Nanobody design against a Lar family restriction alleviation protein

The target is a Lar family restriction alleviation protein from Pseudomonadota.

Target sequence: MSLSGDQLKTALATIAAWRSDPDEPCRCPVCGVSGLAIADHSARPYAEWYVLTCESCGLDETVHIPMAGVPET

Starting nanobody, numbered sequentially along the chain: EVQLVESGGGLVQAGGSLRLFCAASGFTVSHSITAWLRQAPGKRREWVATIFGPRYIYYADSVKDRFTISRDNAKNTVSLQMNSLKPEDTAIYFCARSRSLRGYYYDEDYYYWGQGTQVTVSS

The predicted pose of the binder on its target:
């Protein structure tokens, strides 16, 4: 299972909200059902990875966000 | 109001087994990362095991092959089965809600803690 472009945009927004308030319920970017689980699995300082799982639709994906401080070269 | 309550600690002889339980309220263990940590007298708190979903289970090298972390979604609990216990395993054991799957203790990764349960392994 993979995320489409629109689903990825939704996932990134959801991750940002979760980072600000991890107690708020999250909606799955694929099926829209509440109960998305998010885990930080980053390899700082180089990149952020977040694992997203949804037991409702079976989503289990890692979202990779390059960190601003990562050298370009 | 998030709460984590540990139980199952006690006194056990070396080579014995013990099962710890972490009862969670205010959040769902299947949607969260739960970790076990321990602190021996005079030592820093150390990471023991982490569970996030059925596929993301990690152990500290010192306990792998002896300890098993598991969860019961219906009871909203996380368990730590501890086999082949050694005196070095003596510590207060804490369960905590984490945001991270890292295999080291970083204070910033944990944002709710239980009160701890004492495990004492006599030789």
């Amino acid at each position: 299972m993979s995320l489409s472009g629109d689903q990825l945009k939704t996932a990134l927004a959801t991750i940002a909200a979760w980072r600000s308030d991890p107690d708020e319920p999250c909606r799955c970017p694929v099926c829209g059902v509440s109960g998305l689980a998010i885990a930080d699995h980053s390899a700082r300082p180089y990149a952020e990875w977040y694992v997203l799982t949804c037991e409702s639709c079976g989503l289990d994906e890692t979202v990779h966000i390059p960190m601003a401080g990562v050298p370009e070269t | 109001e998030v709460q984590l309550v540990e139980s199952g600690g006690g006194l056990v002889q070396a080579g014995g087994s013990l099962r710890l339980f972490c009862a969670a309220s205010g959040f769902t263990v299947s949607h969260s990362i739960t970790a076990w940590l321990r602190q021996a007298p005079g030592k820093r708190r150390e990471w023991v095991a982490t569970i996030f979903g059925p596929r993301y289970i990690y152990y500290a090298d010192s306990v792998k092959d002896r300890f098993t972390i598991s969860r019961d979604n219906a009871k909203n609990t996380v368990s730590l089965q501890m086999n082949s216990l050694k005196p070095e395993d003596t510590a207060i054991y804490f369960c905590a809600r984490s945001r991270s799957l890292r295999g080291y203790y970083y204070d910033e990764d944990y944002y709710y803690w239980g009160q701890g349960t004492q495990v004492t392994v006599s030789s």

Nothing here is measured experimentally; all structures and binding effects are computational predictions.

Round 1 makes Tyr56Phe + Tyr112Glu in the binder. Tyr56, in CDR2, lies against target Val51 and Asp60 and hydrogen-bonds to the latter, while Tyr112, in CDR3, touches and hydrogen-bonds to target Asp23. The variant underperforms the start in silico and is dropped. It has no reliable pose, but phenylalanine lacks the bonding hydroxyl, and glutamate may repel Asp23.

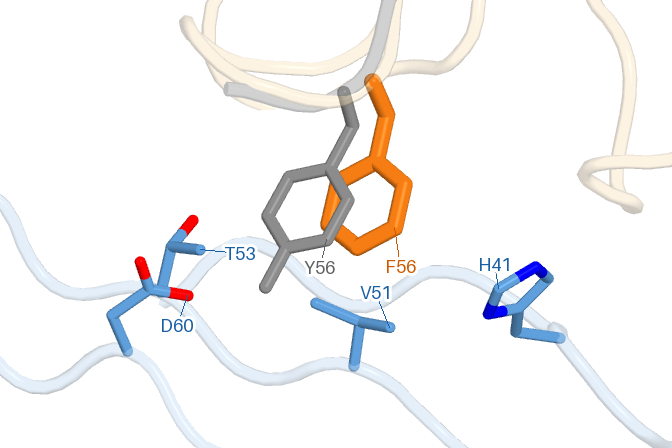
Tyr56Phe near target His41, Val51, Thr53 and Asp60, with the old side chain gray, the new one orange and target residues blue. Dashes in these pictures mark polar contacts in a single prediction; a bond that most other predictions lack is treated as absent in the text.

Round 2 tries Ile33Pro + Tyr111Met. Ile33 in CDR1 rests on target Ala39, and Tyr111 in CDR3 on target Pro22. The modelled interaction gets much stronger, and this becomes the running best. Both new residues keep those partners, and binder His31 gains a backbone hydrogen bond with target Ile38. Proline may stiffen CDR1 in a shape that suits this pairing, though its effect cannot be separated from the methionine's.

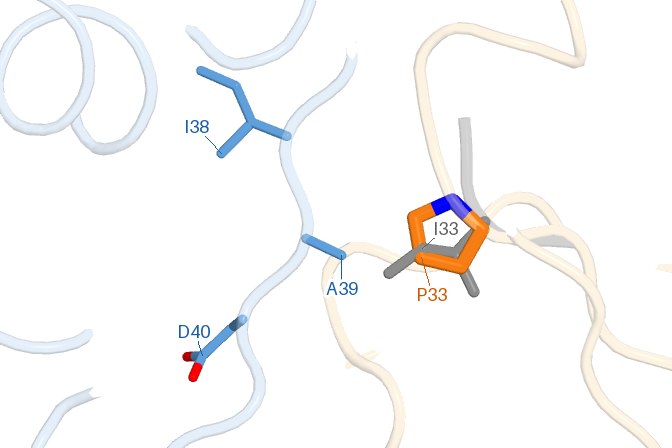
Ile33Pro beside target Ile38, Ala39 and Asp40.

Round 3 brings Phe52Leu + Arg99Lys. Phe52 in CDR2 covers target strand residues Ala37, Ile38, Ala39 and Val51. Arg99 in CDR3 leans on Trp18 of a target helix and pairs its backbone with that of target Asp40. The result is superior by the score, and both changes carry forward. Leu52 only grazes the strands, while Lys99 keeps arginine's contacts and adds target Pro22. Binder Ser30, Tyr56 and Leu101 gain contacts with target Glu55, Thr53 and Val51 respectively, although His31 loses its new bond. A smaller residue at 52 may let its neighbors settle closer.

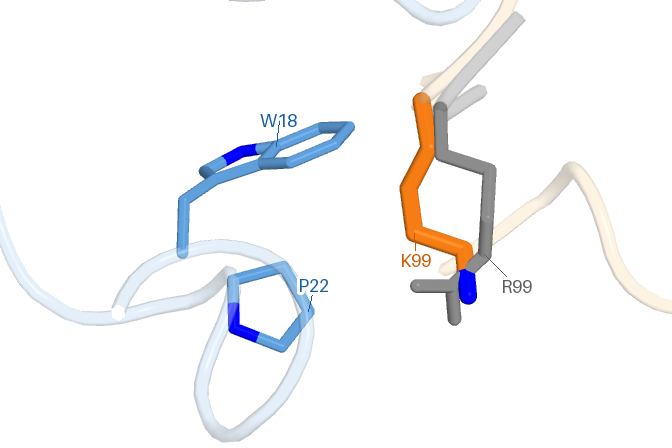
Arg99Lys with target Trp18 and Pro22.

Round 4 tests Arg55Lys + Met111Lys. Arg55 in CDR2 forms a salt bridge with target Asp60, and Met111 sits against target loop residues Pro22 and Asp23. This pair is expected to hurt badly and is discarded. No dependable binding geometry emerges. Lysine keeps the charge at 55 but may miss arginine's reach, and at 111 it may place a charge against the nonpolar proline ring.

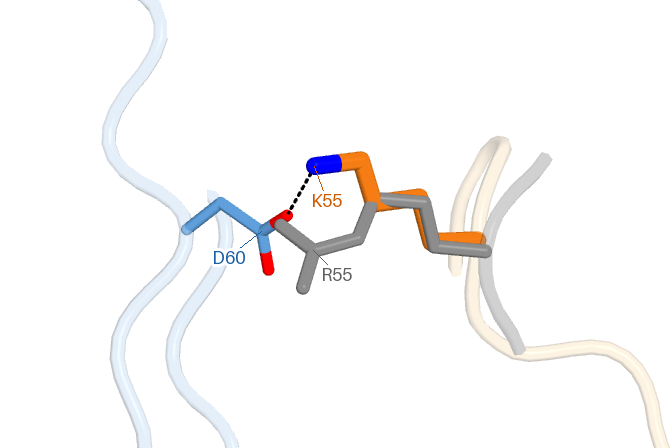
Arg55Lys next to target Asp60.

Round 5 combines Lys99Arg + Leu101Ile + Met111Tyr, all in CDR3. Lys99 touches target Trp18 and Pro22, Leu101 touches target Ala39, His41 and Val51, and Met111 touches target Pro22 and Asp23. The variant is inferior to the running best by the score. Backbone bonds from 99 and 101 to target Asp40 survive, and Ile101 keeps leucine's partners. Arg99 loses Pro22 and Tyr111 loses Asp23, so thinner coverage of that target loop may be the cost.

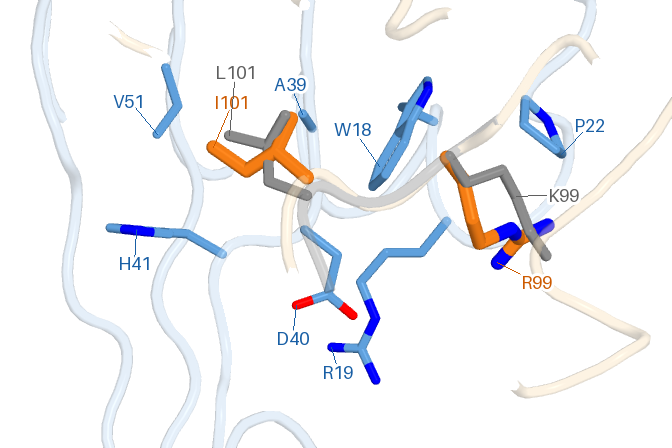
Lys99Arg and Leu101Ile among target Trp18, Pro22, Ala39, Asp40, His41 and Val51.

Round 6 is Tyr56Trp + Lys99Tyr + Ser100Gly. Tyr56 spans target Val51, Thr53 and Asp60, Lys99 lies on target Trp18 and Pro22, and Ser100 in CDR3 hydrogen-bonds to the backbone of target Asp40. The modelled interaction gets weaker, so the running best stands. Trp56 still bonds to Asp60 but leaves Thr53, Tyr99 keeps lysine's contacts, and Gly100 loses serine's bond. Glycine may also loosen the loop, but no single change can be blamed.

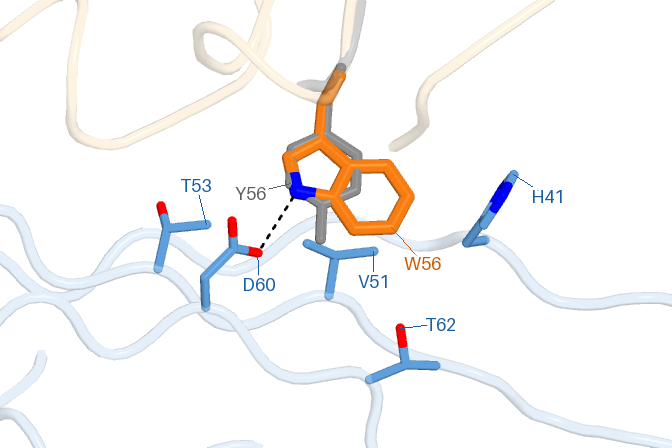
Tyr56Trp with target His41, Val51, Thr53, Asp60 and Thr62.

Round 7 applies Lys99Arg + Leu101Ile. Both old residues pair with the backbone of target Asp40, with Lys99 reaching target Trp18 and Pro22, and Leu101 target Ala39, His41 and Val51. The design is expected to be a weaker binder and is set aside. Arg99 misses Pro22, Ile101 misses Val51, and binder Ser30 and Met111 let go of target Glu55 and Asp23. This pair is therefore unfavorable even without round 5's Met111Tyr, perhaps through looser nonpolar packing.

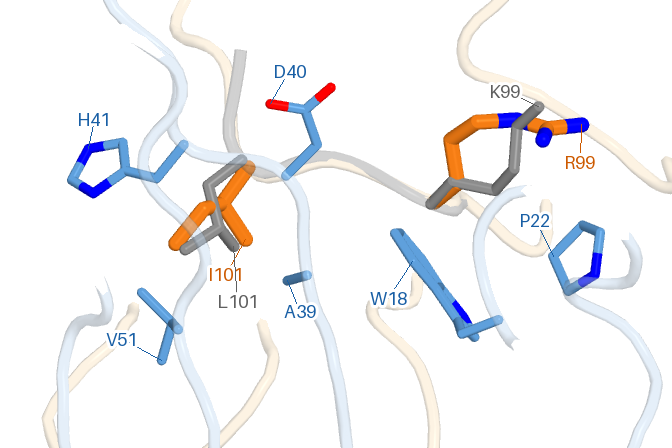
Leu101Ile and Lys99Arg near target Trp18, Pro22, Ala39, Asp40, His41 and Val51.

Round 8 makes Ser30Arg + Leu52Phe. Ser30 in CDR1 hydrogen-bonds to target Glu55, and Leu52 skims target Ala37, Ala39, Val51 and Thr53. In silico, the variant underperforms the running best. Arg30 forms a salt bridge with Glu55, Phe52 regains broad strand contact, and binder Arg102 bridges to target Asp40. However, framework Arg71 loses its own bridge to Glu55, and binder Tyr56 and Leu101 lose target Thr53 and Val51. The larger side chains seem to gain contacts at their neighbors' expense.

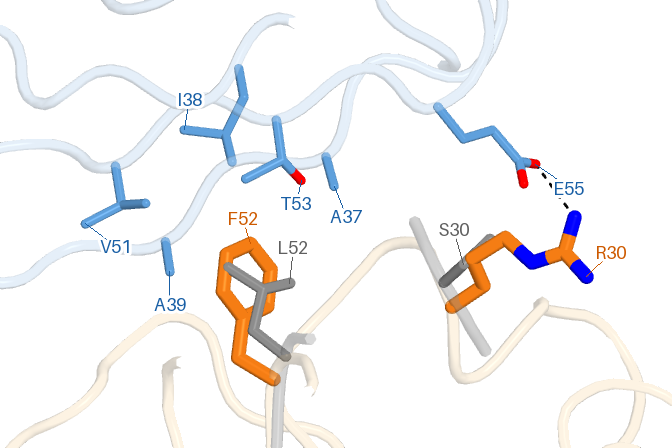
Leu52Phe and Ser30Arg with target Ala37, Ile38, Ala39, Val51, Thr53 and Glu55.

Round 9 tries Pro33Phe + Arg97Phe + Tyr112Asn. Pro33 rests on target Ala39, while target Asp23 takes a salt bridge from Arg97 in CDR3 and a hydrogen bond from Tyr112. By the score this is far inferior, and nothing is kept. The binder cannot be placed with confidence. Phe97 cannot pair with the aspartate's charge, and Phe33 may be too bulky for its site.

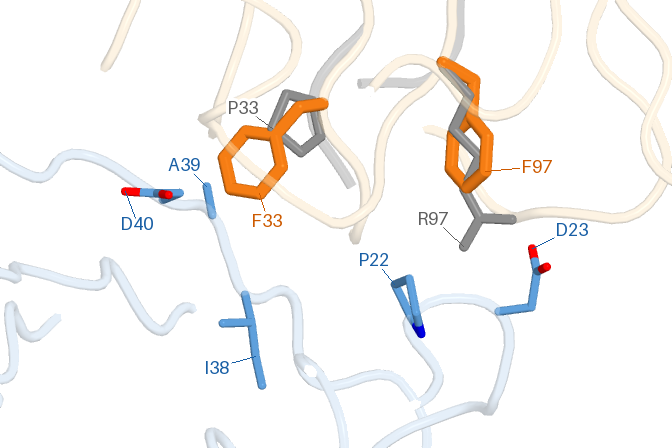
Pro33Phe and Arg97Phe laid onto the earlier design's pose, near target Pro22, Asp23, Ile38, Ala39 and Asp40.

Round 10 tests Leu52Trp + Arg97Lys. Leu52 lightly brushes the target strands, and Arg97 bridges to target Asp23. A much weaker binder is expected, leaving the running best unchanged. With no trustworthy pose, the reasons are conjecture: tryptophan may crowd the strands, and lysine may not reproduce the way arginine's flat guanidinium group meets a carboxylate.

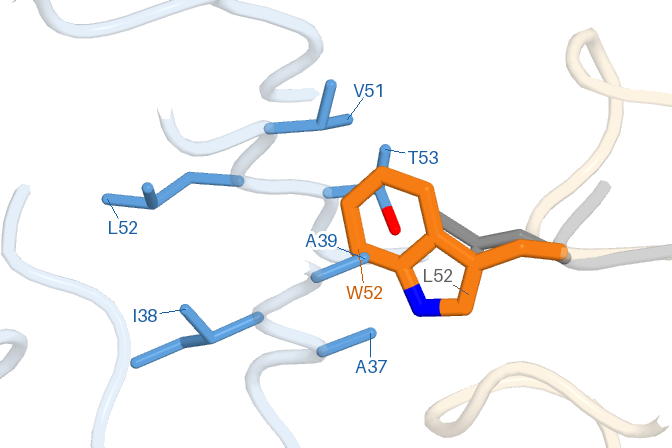
Binder Leu52Trp laid onto the earlier design's pose, near target Ala37, Ile38, Ala39, Val51 and Thr53.

Round 11 combines Ser30Gly + Leu52Ile + Tyr56Ser. Ser30 bonds to target Glu55, Leu52 sits loosely over the strands, and Tyr56 covers target Val51, Thr53 and Asp60. The modelled interaction gets far weaker, and the changes are dropped. The pose is unresolved. Glycine has no hydroxyl to offer Glu55, and serine at 56 is probably too short to cover Val51 and reach Asp60.

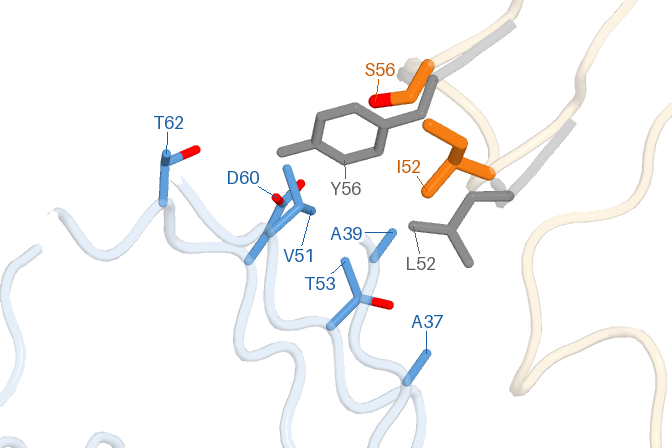
Tyr56Ser and Leu52Ile laid onto the earlier design's pose, with target Ala37, Ala39, Val51, Thr53 and Asp60.

Round 12 is Tyr56Asn + Arg97Ser + Tyr112Trp. Tyr56 hydrogen-bonds to target Asp60, while Arg97 and Tyr112 hold target Asp23. The variant underperforms the running best by a wide margin in silico. No convincing complex is predicted, plausibly because the partners of both aspartates are disturbed at once.

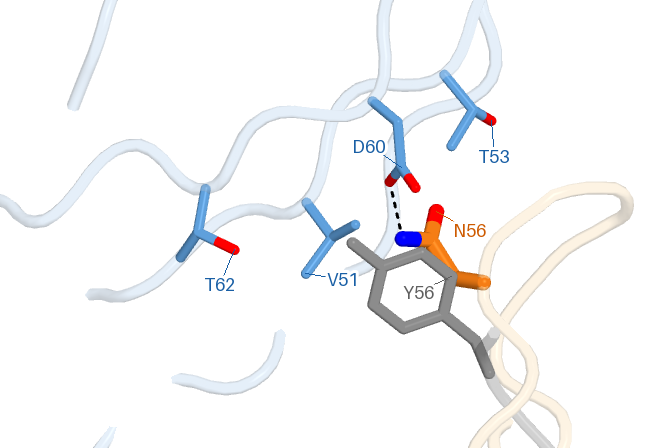
Tyr56Asn beside target Val51, Thr53, Asp60 and Thr62.

Round 13 brings Ser32His + Tyr56Trp + Lys99Leu. Ser32 in CDR1 just reaches target Ala37, Tyr56 lies across target Val51, Thr53 and Asp60, and Lys99 meets target Trp18 and Pro22. The set is expected to help and becomes the running best. His32 makes only glancing contact with Pro22 and Ala37. Trp56 keeps Val51 and the Asp60 bond, trading Thr53 for target His41 and Thr62. Leu99 retains lysine's contacts, suggesting that this site needs hydrocarbon more than charge. Binder Leu52 settles onto Val51, while His31 and Ser100 lose hydrogen bonds to the target backbone. Since Trp56 also appears in round 6, its value may depend on the accompanying changes.

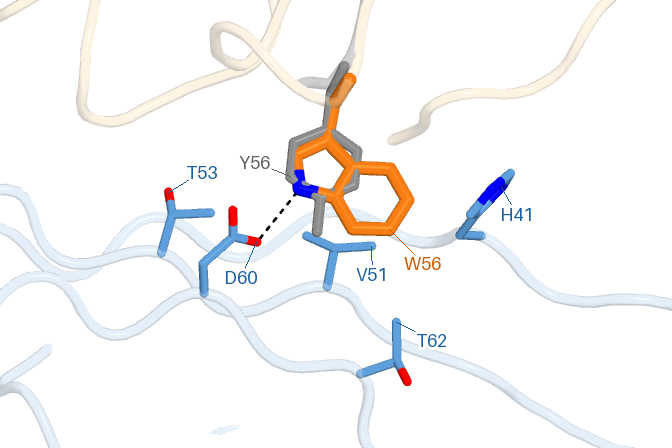
Tyr56Trp among target His41, Val51, Thr53, Asp60 and Thr62.

Round 14 makes His32Leu + Leu99Trp. His32 grazes target Pro22 and Ala37, and Leu99 fits against target Trp18 and Pro22. The design is expected to be a far weaker binder and is not kept. Its placement is uncertain, but a bulky indole at 99 might disrupt the backbone pairing with target Asp40.

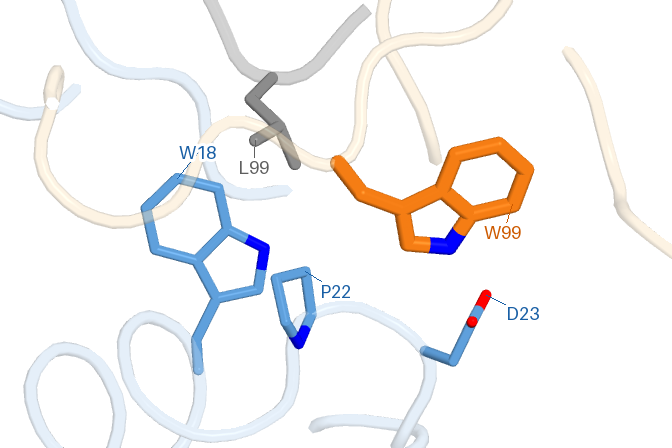
Leu99Trp laid onto the earlier design's pose, beside target Trp18, Pro22 and Asp23.

Round 15 tries Ser30Arg + Trp56Met. Ser30 bonds to target Glu55, while Trp56 covers target His41, Val51 and Thr62 and bonds to target Asp60. The score puts this far below the running best. There is no credible pose to inspect. Methionine lacks both the ring and the hydrogen-bond donor, and Arg30 may compete with binder Arg71, as round 8 suggests.

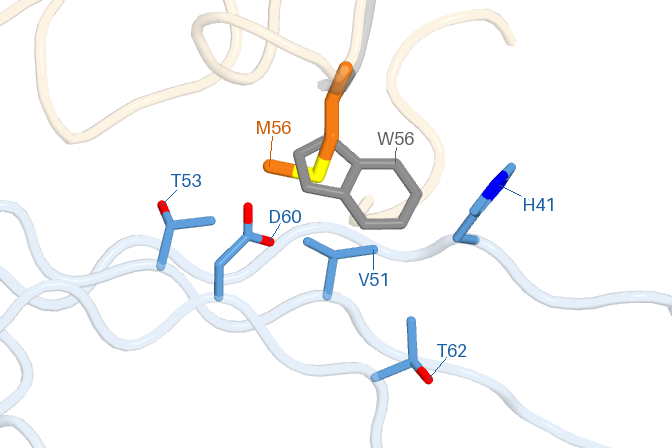
Trp56Met laid onto the earlier design's pose, with target His41, Val51, Thr53, Asp60 and Thr62.

Round 16 tests Ser100Gly + Tyr112Thr. Ser100 rests against target Asp40, and Tyr112 touches and bonds to target Asp23. These changes are expected to hurt and are discarded. Gly100 hardly meets Asp40, Thr112 has no lasting target contact, and binder Trp56 loses target His41. New contacts from binder Leu52 and Met111 to target Thr53 and Asp23 apparently do not make up for the shortened side chains.

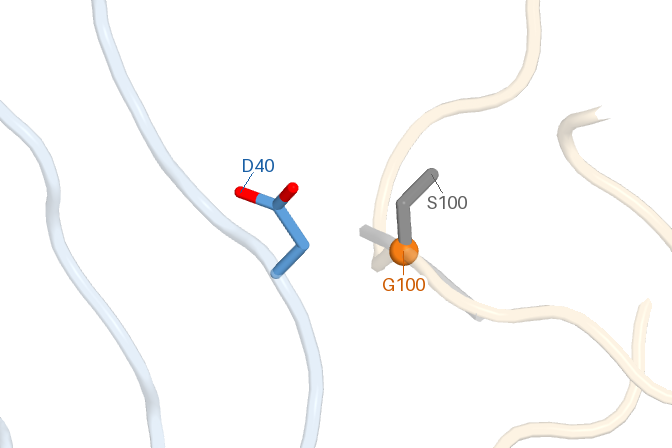
Ser100Gly next to target Asp40.

Round 17 applies Trp56Tyr + Leu101Ile. Both old residues touch target His41 and Val51, with Trp56 also reaching target Asp60 and Thr62, and Leu101 target Ala39 and Asp40. The modelled interaction gets weaker, and the running best holds. Tyr56 keeps the Asp60 bond but exchanges His41 and Thr62 for target Thr53, and Ile101 loses Ala39 and Val51. Binder His31 regains its bond to target Gly35, but reduced packing on the strands probably outweighs it.

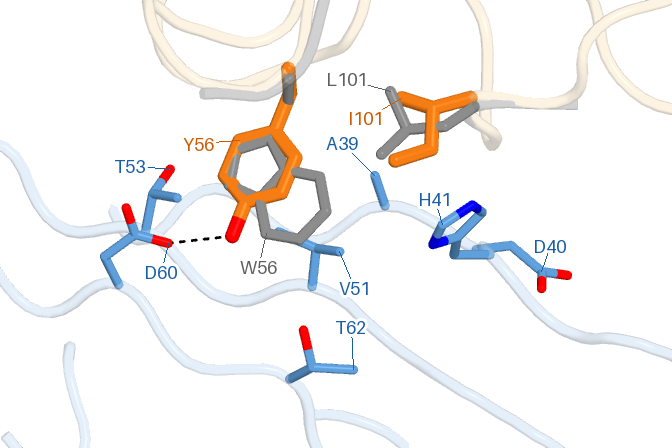
Trp56Tyr and Leu101Ile with target Ala39, Asp40, His41, Val51, Thr53, Asp60 and Thr62.

The overall best is the round 13 design, which differs from the start by Ser32His + Ile33Pro + Phe52Leu + Tyr56Trp + Arg99Leu + Tyr111Met. It greatly outperforms the start in silico, and its interface is predicted with moderate confidence.

Final sequence: EVQLVESGGGLVQAGGSLRLFCAASGFTVSHHPTAWLRQAPGKRREWVATILGPRWIYYADSVKDRFTISRDNAKNTVSLQMNSLKPEDTAIYFCARSLSLRGYYYDEDYMYWGQGTQVTVSS

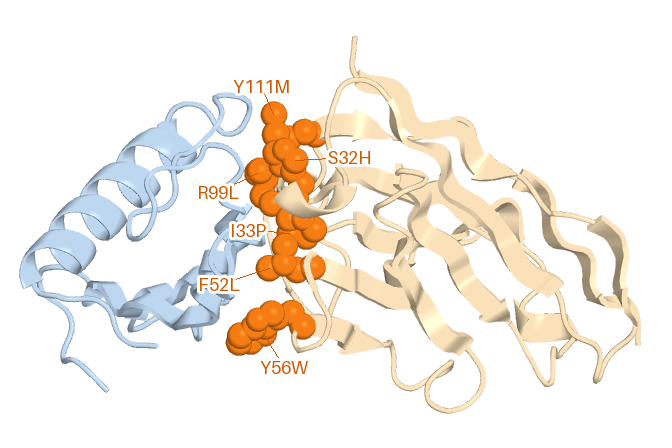
The whole final complex, with the target pale blue, the binder pale orange and side chains that differ from the start as orange spheres.

Because every round changes several residues, preferences at single positions are inferences. The predictions favor a binder whose CDR3 backbone pairs with target Asp40 through positions 99 and 101, with nonpolar packing on either side. That means leucine, or lysine's aliphatic stem, at 99 against target Trp18 and Pro22, serine at 100, and leucine at 101 over target Ala39, His41 and Val51. Binder Pro33 on target Ala39 and Met111 on target Pro22 are favored together, and a moderately sized leucine suits 52. Position 56 appears to need an aromatic ring that can donate a hydrogen bond to target Asp60, as tryptophan and tyrosine do.

Around this core, the predictions favor keeping the target's acidic residues partnered: Asp23 by binder Arg97 and Tyr112, Asp60 by binder Arg55, and Glu55 by binder Ser30, Arg71 and Asn73. They disfavor designs that replace Arg55 or Arg97, even with lysine, or that give up Tyr112. Also to be avoided, on the same computed evidence, are aromatic bulk at 52 or 99, glycine at 100, isoleucine at 101, and an arginine at 30 whose new salt bridge may only displace an existing one.